The target was a KTSC domain-containing protein from Cytophagales; the sequence used may be only one domain of it. The binder was a nanobody of 118 residues. Both chains are numbered sequentially, so binder positions may differ from standard antibody schemes.

Target sequence: MHFIKEIPHDSMRISLFEWNSKYILKFEAPNLEQSYKFSVLDFSSQKEIEELAKSSSFQEFVLQNFHSMYNEMNKHLD

Starting design: QVQLQESGGGLVQAGGSLRLSCAASGTVSGIVWMGWYRQAPGKERELVAGITTGGSTNYADSVKSRFTISRDNAKNTVYLQMNSLKPEDTAVYYCAAFRIGDRVSYYWGQGTQVTVSS

Structure prediction before any mutation:
């Protein structure tokens, strides 16, 4: 897996990788993560994925997902 | 540590309005979501509305279009404007905060009673 860059964010770590003809955009919290994989055959530009990663609306979607993931996980750990 | 202080509950006639407030204090850096849950007698606690620090909102279907969540980032405070209240909205309303720091943490307020009479 080849690390490309990190996109700065105050609350989560945002990393872009290249692996096996895919871009991998990863969002990390301490015990949860989300990975979005993009085939280079379907997306011709690393710039498009970087713009997605920097998009405030997409970052907000990711944070809402972390909230939902945390709540659902804890319901099942009883 | 995050402390949540709720206010604005009370008794109101059906069709009326109330505005709840929740102020966060303590280690508020890293709070990424705040919102409201409610729990009616004999029922499980349910999510009512939430908002991220970036302003993205989510609502339960039962309160959509009647309730509006908003936030003041400078005060670390969220508000729930509740319009067109119904008796089935009667519950204890709890503020909650979701924080991402060196660990993921969830905080709860003490609750405020909302009672809607027919």
């Amino acid at each position: 897996m080849h690390f490309i860059k990190e996109i700065p964010h105050d609350s989560m770590r945002i990393s872009l990788f290249e692996w096996n003809s895919k871009y991998i955009l990863k969002f990390e919290a301490p015990n949860l993560e989300q990975s979005y994989k993009f085939s280079v055959l379907d997306f011709s530009s690393q710039k498009e994925i970087e713009e997605l990663a920097k998009s405030s609306s997409f970052q907000e979607f990711v944070l809402q997902n972390f909230h939902s993931m945390y709540n659902e996980m804890n319901k099942h750990l009883d | 540590q995050v402390q949540l202080q709720e206010s604005g509950g009370g008794l109101v006639q059906a069709g009326g309005s109330l505005r709840l407030s929740c102020a966060a204090s303590g280690t508020v850096s890293g709070i990424v979501w705040m919102g409201w849950y409610r729990q009616a007698p004999g029922k499980e606690r349910e999510l009512v509305a939430g908002i991220t620090t970036g302003g993205s909102t989510n609502y339960a279907d039962s309160v959509k279009s009647r309730f509006t969540i908003s936030r003041d980032n400078a005060k670390n405070t969220v508000y729930l404007q509740m319009n067109s209240l119904k008796p089935e909205d009667t519950a204890v309303y709890y503020c909650a905060a979701f924080r991402i720091g060196d660990r993921v943490s969830y905080y709860w307020g003490q609750g405020t009673q909302v009672t809607v009479s027919s």

Structures and changes in binding alike were computed with a structure prediction model; nothing was measured in the lab.

In the modelled complex, the nanobody sat mainly on a helical stretch of the target running from Glu60 to Asn71, with a second patch around Ser11, Ala29 and Pro30. From CDR1, Val32 packed on the target's Leu63 and Trp33 on His67. In CDR2, Thr52 hydrogen-bonded to Glu60 and packed on Gln64, Asn58 hydrogen-bonded to Gln64, and the backbones of Gly54 and Ser56 bonded to Glu60 and Gln64 respectively. CDR3 brought Phe98, Ile100, Val104 and Tyr106, while framework Tyr37 hydrogen-bonded to Asn71. This design was the first incumbent, and each variant was built on whichever design held that place.

The first variant carried Thr57Arg and Tyr106Gly. It ranked far worse in computed binding, and the incumbent stayed. Thr57, in CDR2, had only grazed the target's Gln64, whereas Tyr106, in CDR3, had hydrogen-bonded to His67 and packed on His67, Tyr70 and Asn71. The model could not place the new residues reliably. Glycine offers no side chain to replace the tyrosine ring, which may have contributed, though the edits were not separated.

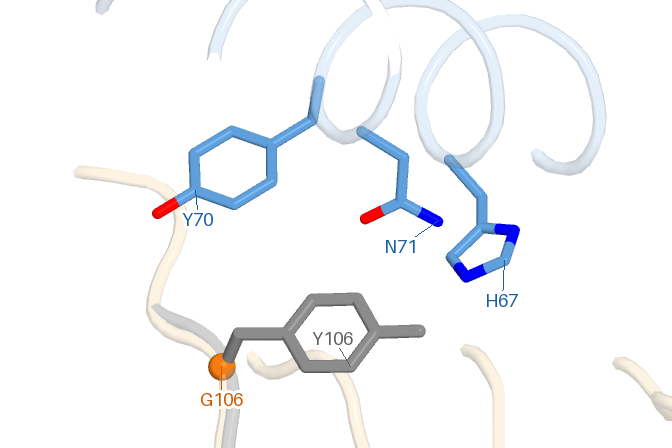
Tyr106Gly laid onto the earlier pose, with the target's His67, Tyr70 and Asn71; the old side chain is gray, the new one orange and the target's residues blue. Here and below, any dashes link polar atoms that lie close in one sampled model; the description keeps to bonds found in a majority of the models.

A variant with Gly54Ala, Ser56Met, Ile100Ser and Asp102Asn followed. Computed binding went down sharply, so none of the four was kept. Gly54 and Ser56 had made backbone hydrogen bonds to the target's Glu60 and Gln64, Ile100 had packed on Ser11 and Ala29, and Asp102 had touched Pro30 lightly. No dependable new contacts emerged. Serine's smaller, more polar side chain may have suited the Ile100 site poorly, but four edits at once leave the cause open.

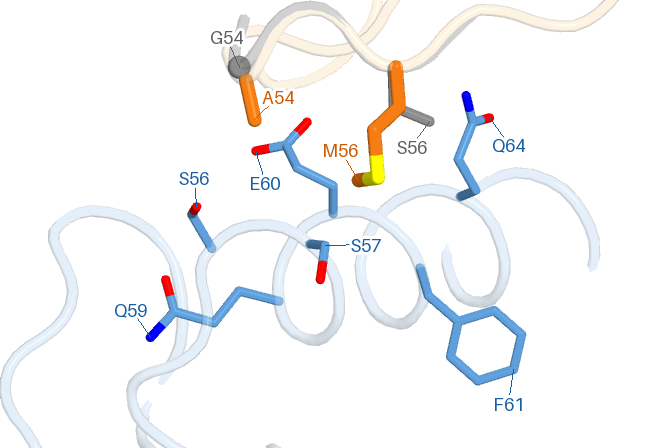
Ser56Met and Gly54Ala laid onto the earlier pose, near the target's Ser56, Ser57, Gln59, Glu60, Phe61 and Gln64.

Thr57Leu and Phe98Thr were tried together. This pair was predicted to diminish binding by a large margin, and the incumbent was unchanged. Thr57 had made only slight contact with the target's Gln64, but Phe98, in CDR3, had packed on Phe66, His67 and Tyr70. The variant's own contacts were too uncertain to read. Threonine is smaller than phenylalanine and has no ring, a plausible reason for the drop, though Thr57Leu could have shared in it.

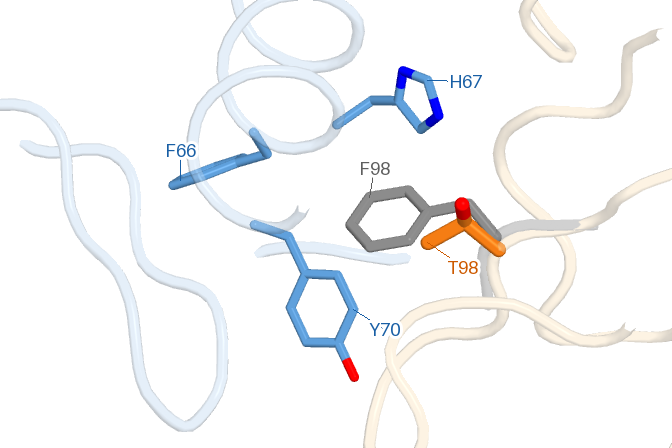
Phe98Thr laid onto the earlier pose, with the target's Phe66, His67 and Tyr70.

Tyr106Phe was made alone. The variant ranked far worse, and Tyr106 was retained. That tyrosine had combined a hydrogen bond to the target's His67 with packing on His67, Tyr70 and Asn71. Phenylalanine keeps the aromatic ring but lacks the hydroxyl, so the lost polar group probably mattered in this setting. The model gave no trustworthy placement for Phe106 to show what took its place.

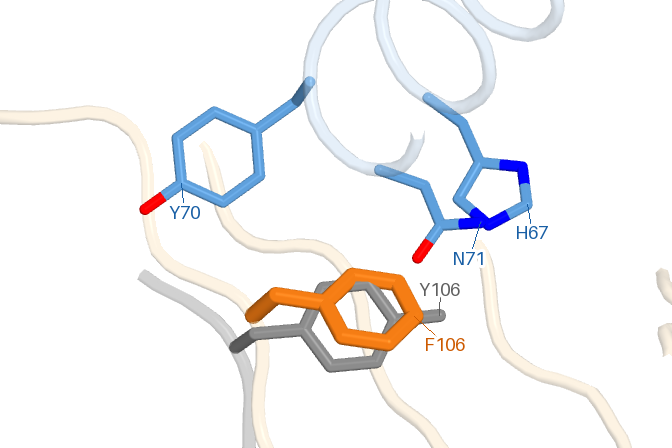
Tyr106Phe beside the target's His67, Tyr70 and Asn71.

Phe98Leu and Val104Ile changed two oily CDR3 residues. Computed binding fell a long way, and neither edit was carried forward. Phe98 had packed on the target's Phe66, His67 and Tyr70, and Val104 on Pro30 and Tyr70. Both replacements are still hydrophobic, so loss of oily character does not account for the result. With no reliable new pose, the contacts could not say which edit did the harm.

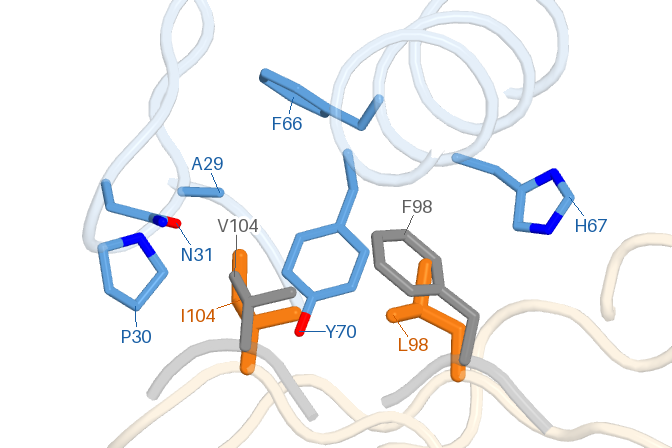
Val104Ile and Phe98Leu laid onto the earlier pose, with the target's Ala29, Pro30, Asn31, Phe66, His67 and Tyr70.

Ile100Thr was another single edit in CDR3. It was predicted to diminish binding greatly, leaving the incumbent in place. Ile100 had packed on the target's Ser11 and Ala29. Threonine is smaller and more polar, which probably made it a weaker partner for that patch. Its replacement contacts could not be assigned with confidence, but here the drop belonged to one edit.

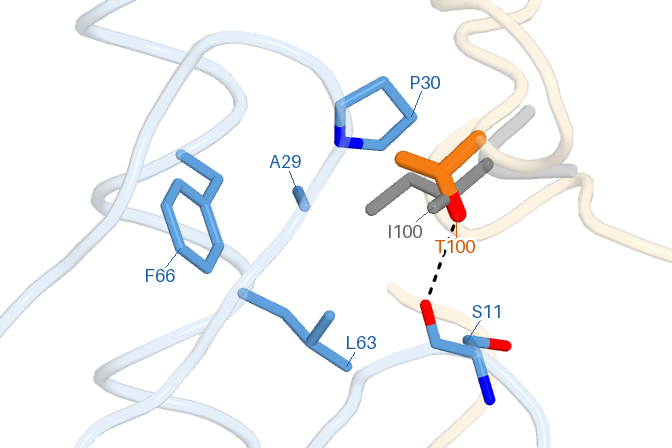
Ile100Thr near the target's Ser11, Ala29, Pro30, Leu63 and Phe66.

One variant joined Ser56Leu, Phe98Leu, Val104Ile and Tyr106Glu. It ranked far worse, and all four edits were dropped. They replaced a CDR2 backbone hydrogen bond to the target's Gln64, the Phe98 and Val104 packing around Tyr70, and Tyr106's mixed contact with His67, Tyr70 and Asn71. No new arrangement was clear. Glutamate brings a negative charge and no ring to position 106, a possible handicap, but the combination isolates nothing.

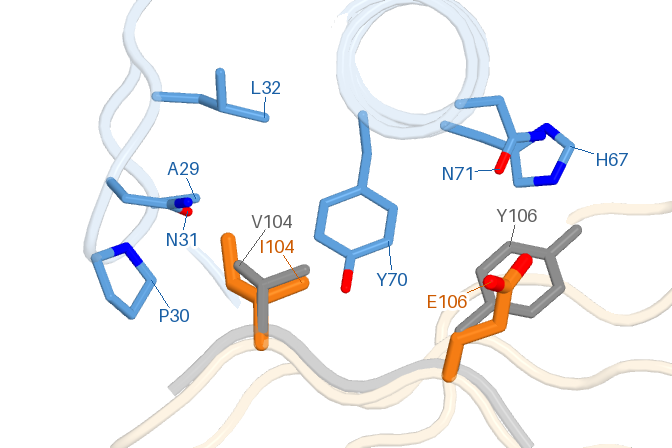
Val104Ile and Tyr106Glu laid onto the earlier pose, with the target's Ala29, Pro30, Asn31, Leu32, His67, Tyr70 and Asn71.

Trp33Phe, in CDR1, was paired with Arg103Leu, in CDR3. Computed binding went down by a large amount, so Trp33 and Arg103 remained. Trp33 had packed on the target's His67; Arg103 had only skimmed Pro30. Phenylalanine is aromatic but smaller than tryptophan, and may have covered the histidine less fully. The new contacts were unresolved, and a contribution from Arg103Leu could not be excluded.

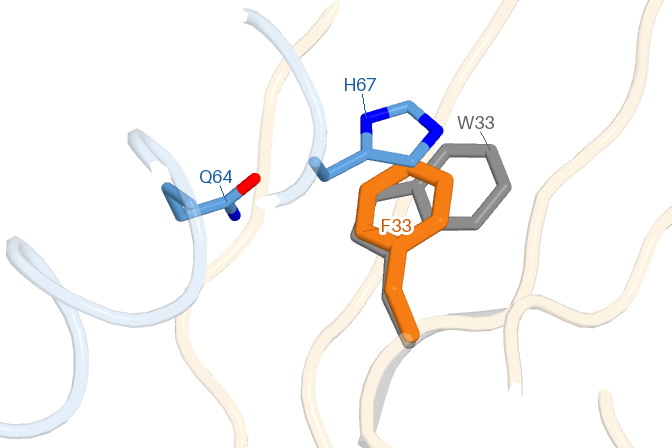
Trp33Phe laid onto the earlier pose, with the target's Gln64 and His67.

Ser56Leu was made by itself in CDR2. This edit was predicted to boost binding, and the variant became the incumbent. Ser56 had offered the target's Gln64 a backbone hydrogen bond. Leu56 instead packed on Glu60, Phe61 and Gln64. The larger hydrophobic side chain probably made better use of this surface, including the nonpolar parts of the two polar residues, than serine had.

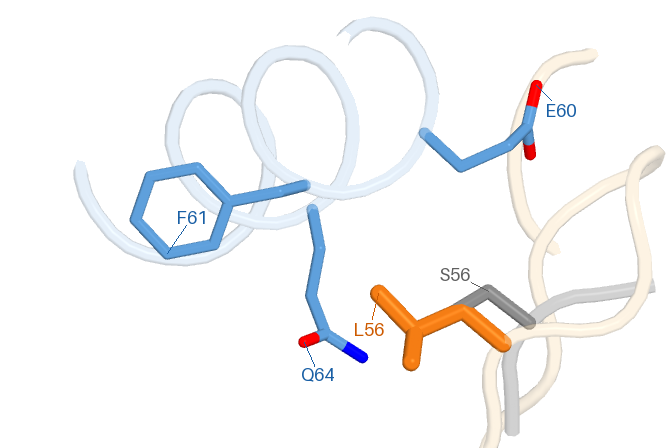
Ser56Leu with the target's Glu60, Phe61 and Gln64.

Thr53Ile, Leu56Ile, Ile100Leu and Asp102Asn were combined on the Leu56 design. The variant ranked far worse, and Leu56 stayed. Ile56 packed only on the target's Glu60, losing Phe61 and Gln64. Leu100 still packed on Ala29, Asn102 still brushed Pro30, and Ile53 touched Glu60 and Leu63 only lightly. Trp33 even gained a hydrogen bond to Gln64. The narrower reach of Ile56 may have hurt, but the contacts do not explain so large a drop.

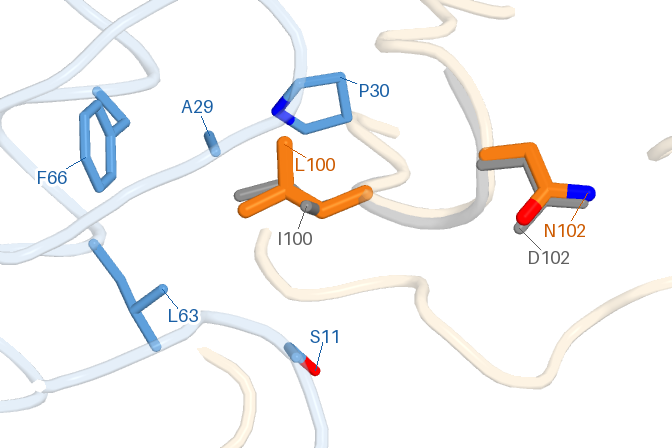
Ile100Leu and Asp102Asn with the target's Ser11, Ala29, Pro30, Leu63 and Phe66.

Trp33Leu and Tyr106Val altered two aromatic positions together. Computed binding dropped far below the incumbent's, and both aromatics were kept. Trp33 had packed on the target's His67, while Tyr106 had hydrogen-bonded to His67 and Asn71 and packed on both, as well as on Tyr70. Leucine and valine supply neither a ring nor a polar group, a likely disadvantage here. The variant had no reliable pose, and the two losses could not be told apart.

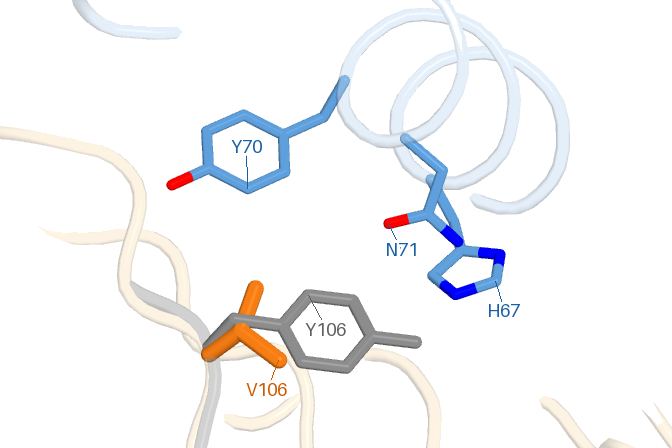
Tyr106Val laid onto the earlier pose, with the target's His67, Tyr70 and Asn71.

Leu56Ile returned, this time with Val104Ile. The variant ranked worse, though not drastically, and the incumbent held. Ile56 again packed only on the target's Glu60, where Leu56 had also covered Phe61 and Gln64. Ile104, by contrast, kept Pro30 and Tyr70 and added Leu32. The differently branched side chain at position 56 may have been the weak point, but this pair alone could not prove it.

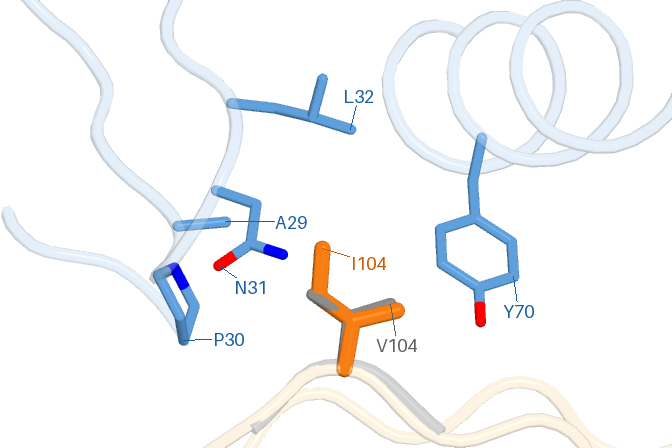
Val104Ile with the target's Ala29, Pro30, Asn31, Leu32 and Tyr70.

Thr53Pro and Asn58Ser were tried together in CDR2. Computed binding went up, and both edits entered the new incumbent. Pro53, like Thr53, made only slight contact with the target's Glu60. Asn58 had hydrogen-bonded to Gln64, whereas Ser58 merely touched it. The visible contacts therefore do not account for the gain, and neither edit could be credited separately.

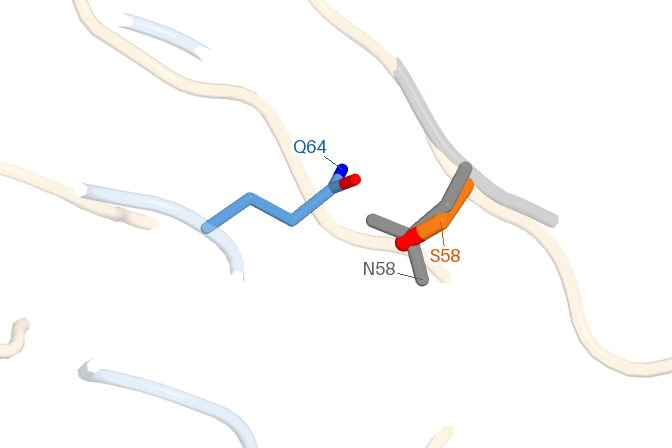
Asn58Ser beside the target's Gln64.

Val32Gln, Pro53Gln, Gly54Tyr and Thr57Ser spanned CDR1 and CDR2. The variant was predicted to diminish binding greatly, and none of the edits survived. Val32 had packed on the target's Leu63, Gly54 had given Glu60 a backbone hydrogen bond, and Pro53 and Thr57 had been peripheral. No settled new pose was available. Polar glutamine may have matched Leu63 less well than valine, though the bulky Tyr54 or another edit could have been responsible.

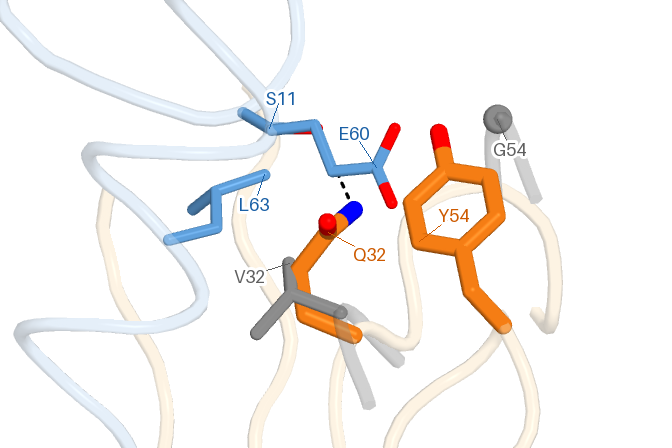
Val32Gln and Gly54Tyr with the target's Ser11, Glu60 and Leu63.

Leu56His, Phe98Gln, Gly101Ala and Tyr106Ile made up another variant. It ranked far worse, and the incumbent stayed. His56 packed on the target's Ser57 and Glu60 and made a backbone hydrogen bond to Gln64. Gln98 bonded to His67 but lost Phe66 and Tyr70; Ile106 only grazed His67, and Ala101 still touched Pro30 lightly. Trp33 and Tyr37 gained hydrogen bonds to Gln64 and His67, and Thr52 packed on Glu60. Lost hydrophobic packing probably outweighed these polar gains, with no single edit identifiable as the cause.

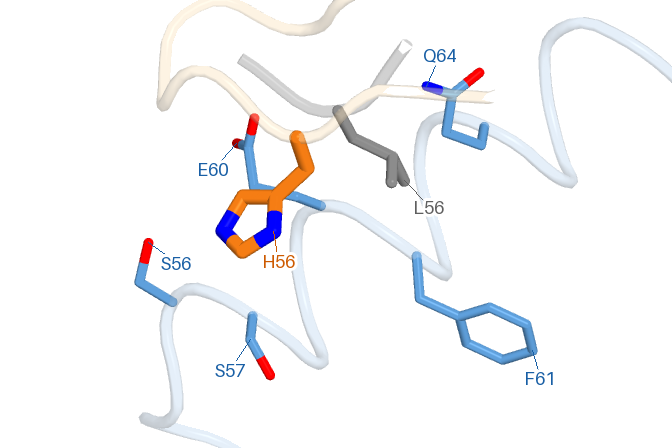
Leu56His with the target's Ser56, Ser57, Glu60, Phe61 and Gln64.

Ser29Phe, Phe98Leu, Ser105Thr and Tyr106Met were introduced together. Computed binding went up, and all four were carried forward. Phe29, replacing a serine without steady target contact, packed on the target's Asp10. Leu98 kept His67 and Tyr70 but gave up Phe66. Met106 packed on Tyr70 and made a backbone hydrogen bond to it, while Thr105 barely reached that residue. Framework Tyr37 and Leu47 gained contacts with His67, which may have offset the loss of Tyr106's bond there. The gain belonged to the set, not to any one member.

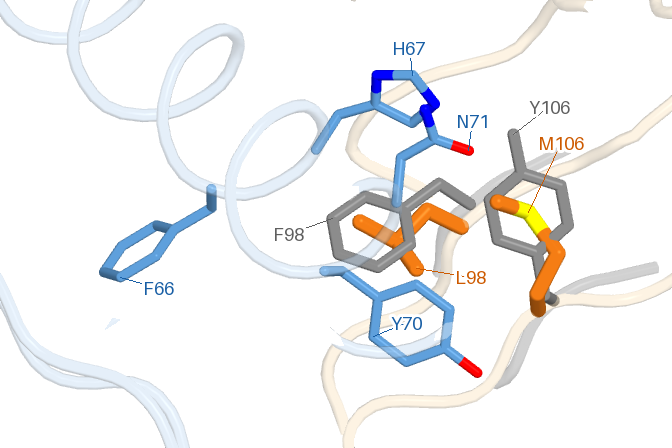
Phe98Leu and Tyr106Met with the target's Phe66, His67, Tyr70 and Asn71.

Leu56Gly tested position 56 alone. The variant ranked far worse, and Leu56 was kept. Leu56 had packed on the target's Glu60 and Gln64. Gly56 made backbone hydrogen bonds to both, Gly55 added one to Glu60, and Trp33 gained one to Gln64. Despite these polar contacts, the loss of the hydrophobic side chain probably cost more.

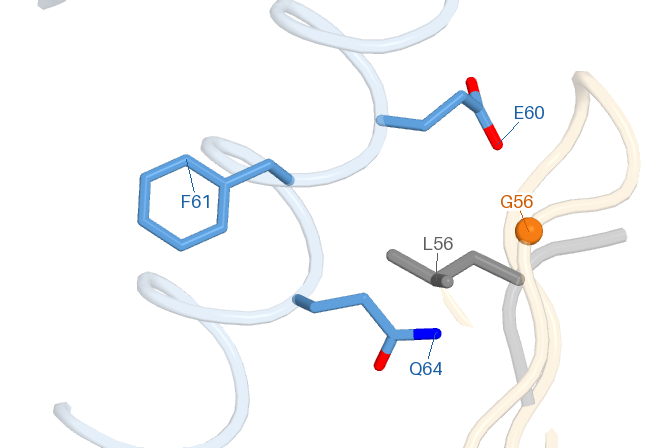
Leu56Gly with the target's Glu60, Phe61 and Gln64.

Val104Ile was also examined alone. Computed binding was essentially level, and Val104 was retained. Val104 had packed on the target's Tyr70; Ile104 reached Ala29, Pro30 and Leu32 as well. The additional contacts brought no predicted advantage, and the contacts do not explain why.

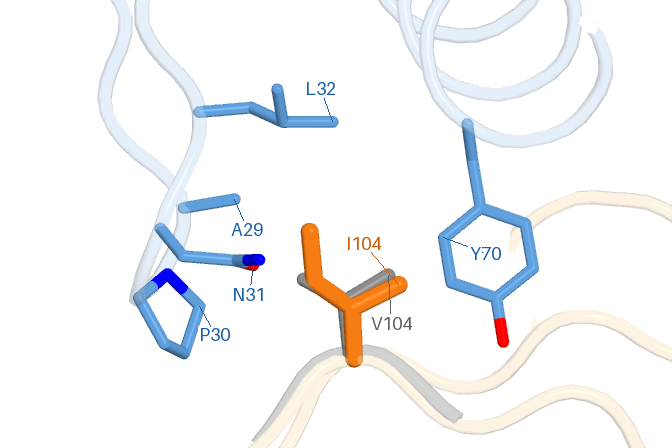
Val104Ile with the target's Ala29, Pro30, Asn31, Leu32 and Tyr70.

The overall best was the incumbent with Ser29Phe, Thr53Pro, Ser56Leu, Asn58Ser, Phe98Leu, Ser105Thr and Tyr106Met. It ranked far better than the starting design in computed binding, with moderate confidence in its modelled interface.

Final design: QVQLQESGGGLVQAGGSLRLSCAASGTVFGIVWMGWYRQAPGKERELVAGITPGGLTSYADSVKSRFTISRDNAKNTVYLQMNSLKPEDTAVYYCAALRIGDRVTMYWGQGTQVTVSS

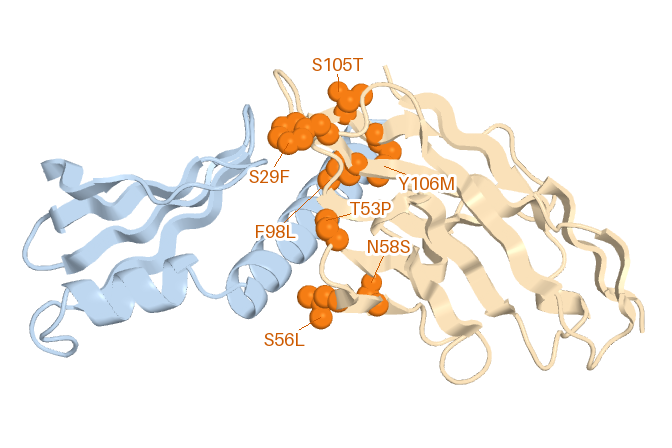
The whole final complex, with the target pale blue, the binder pale orange and the side chains that differ from the start shown as orange spheres.

For this target, the predictions favored a hydrophobic CDR2 contact beside Glu60 and Gln64. Leucine at position 56 had the clearest support: it improved on serine alone, and glycine in its place was far worse. Isoleucine and histidine appeared only in losing combinations. Because Val104Ile alone was neutral in a later design, Leu56Ile was the likelier problem in their shared variant, though the backgrounds differed.

In CDR3, the predictions favored isoleucine at 100 against Ala29; threonine alone was far worse, and serine and leucine occurred in losing sets. Valine or isoleucine served about equally at 104 in the later design. Positions 98 and 106 depended on their surroundings. Threonine and glutamine at 98 appeared only in losing sets, while leucine lost in two and gained in another. Tyrosine at 106 could not simply become phenylalanine in the starting design, yet methionine was accepted alongside Phe29, Leu98 and Thr105.

Trp33 facing His67, Val32 facing Leu63 and the Gly54 backbone bond to Glu60 were worth preserving, though their replacements were tested only in combinations. Thr52 and Tyr37 also carried contacts but were never edited. The predictions advised against trading hydrophobic packing at 56 or 100 for small or polar side chains, and against counting contacts as proof of improvement: some variants gained hydrogen bonds and still ranked far worse.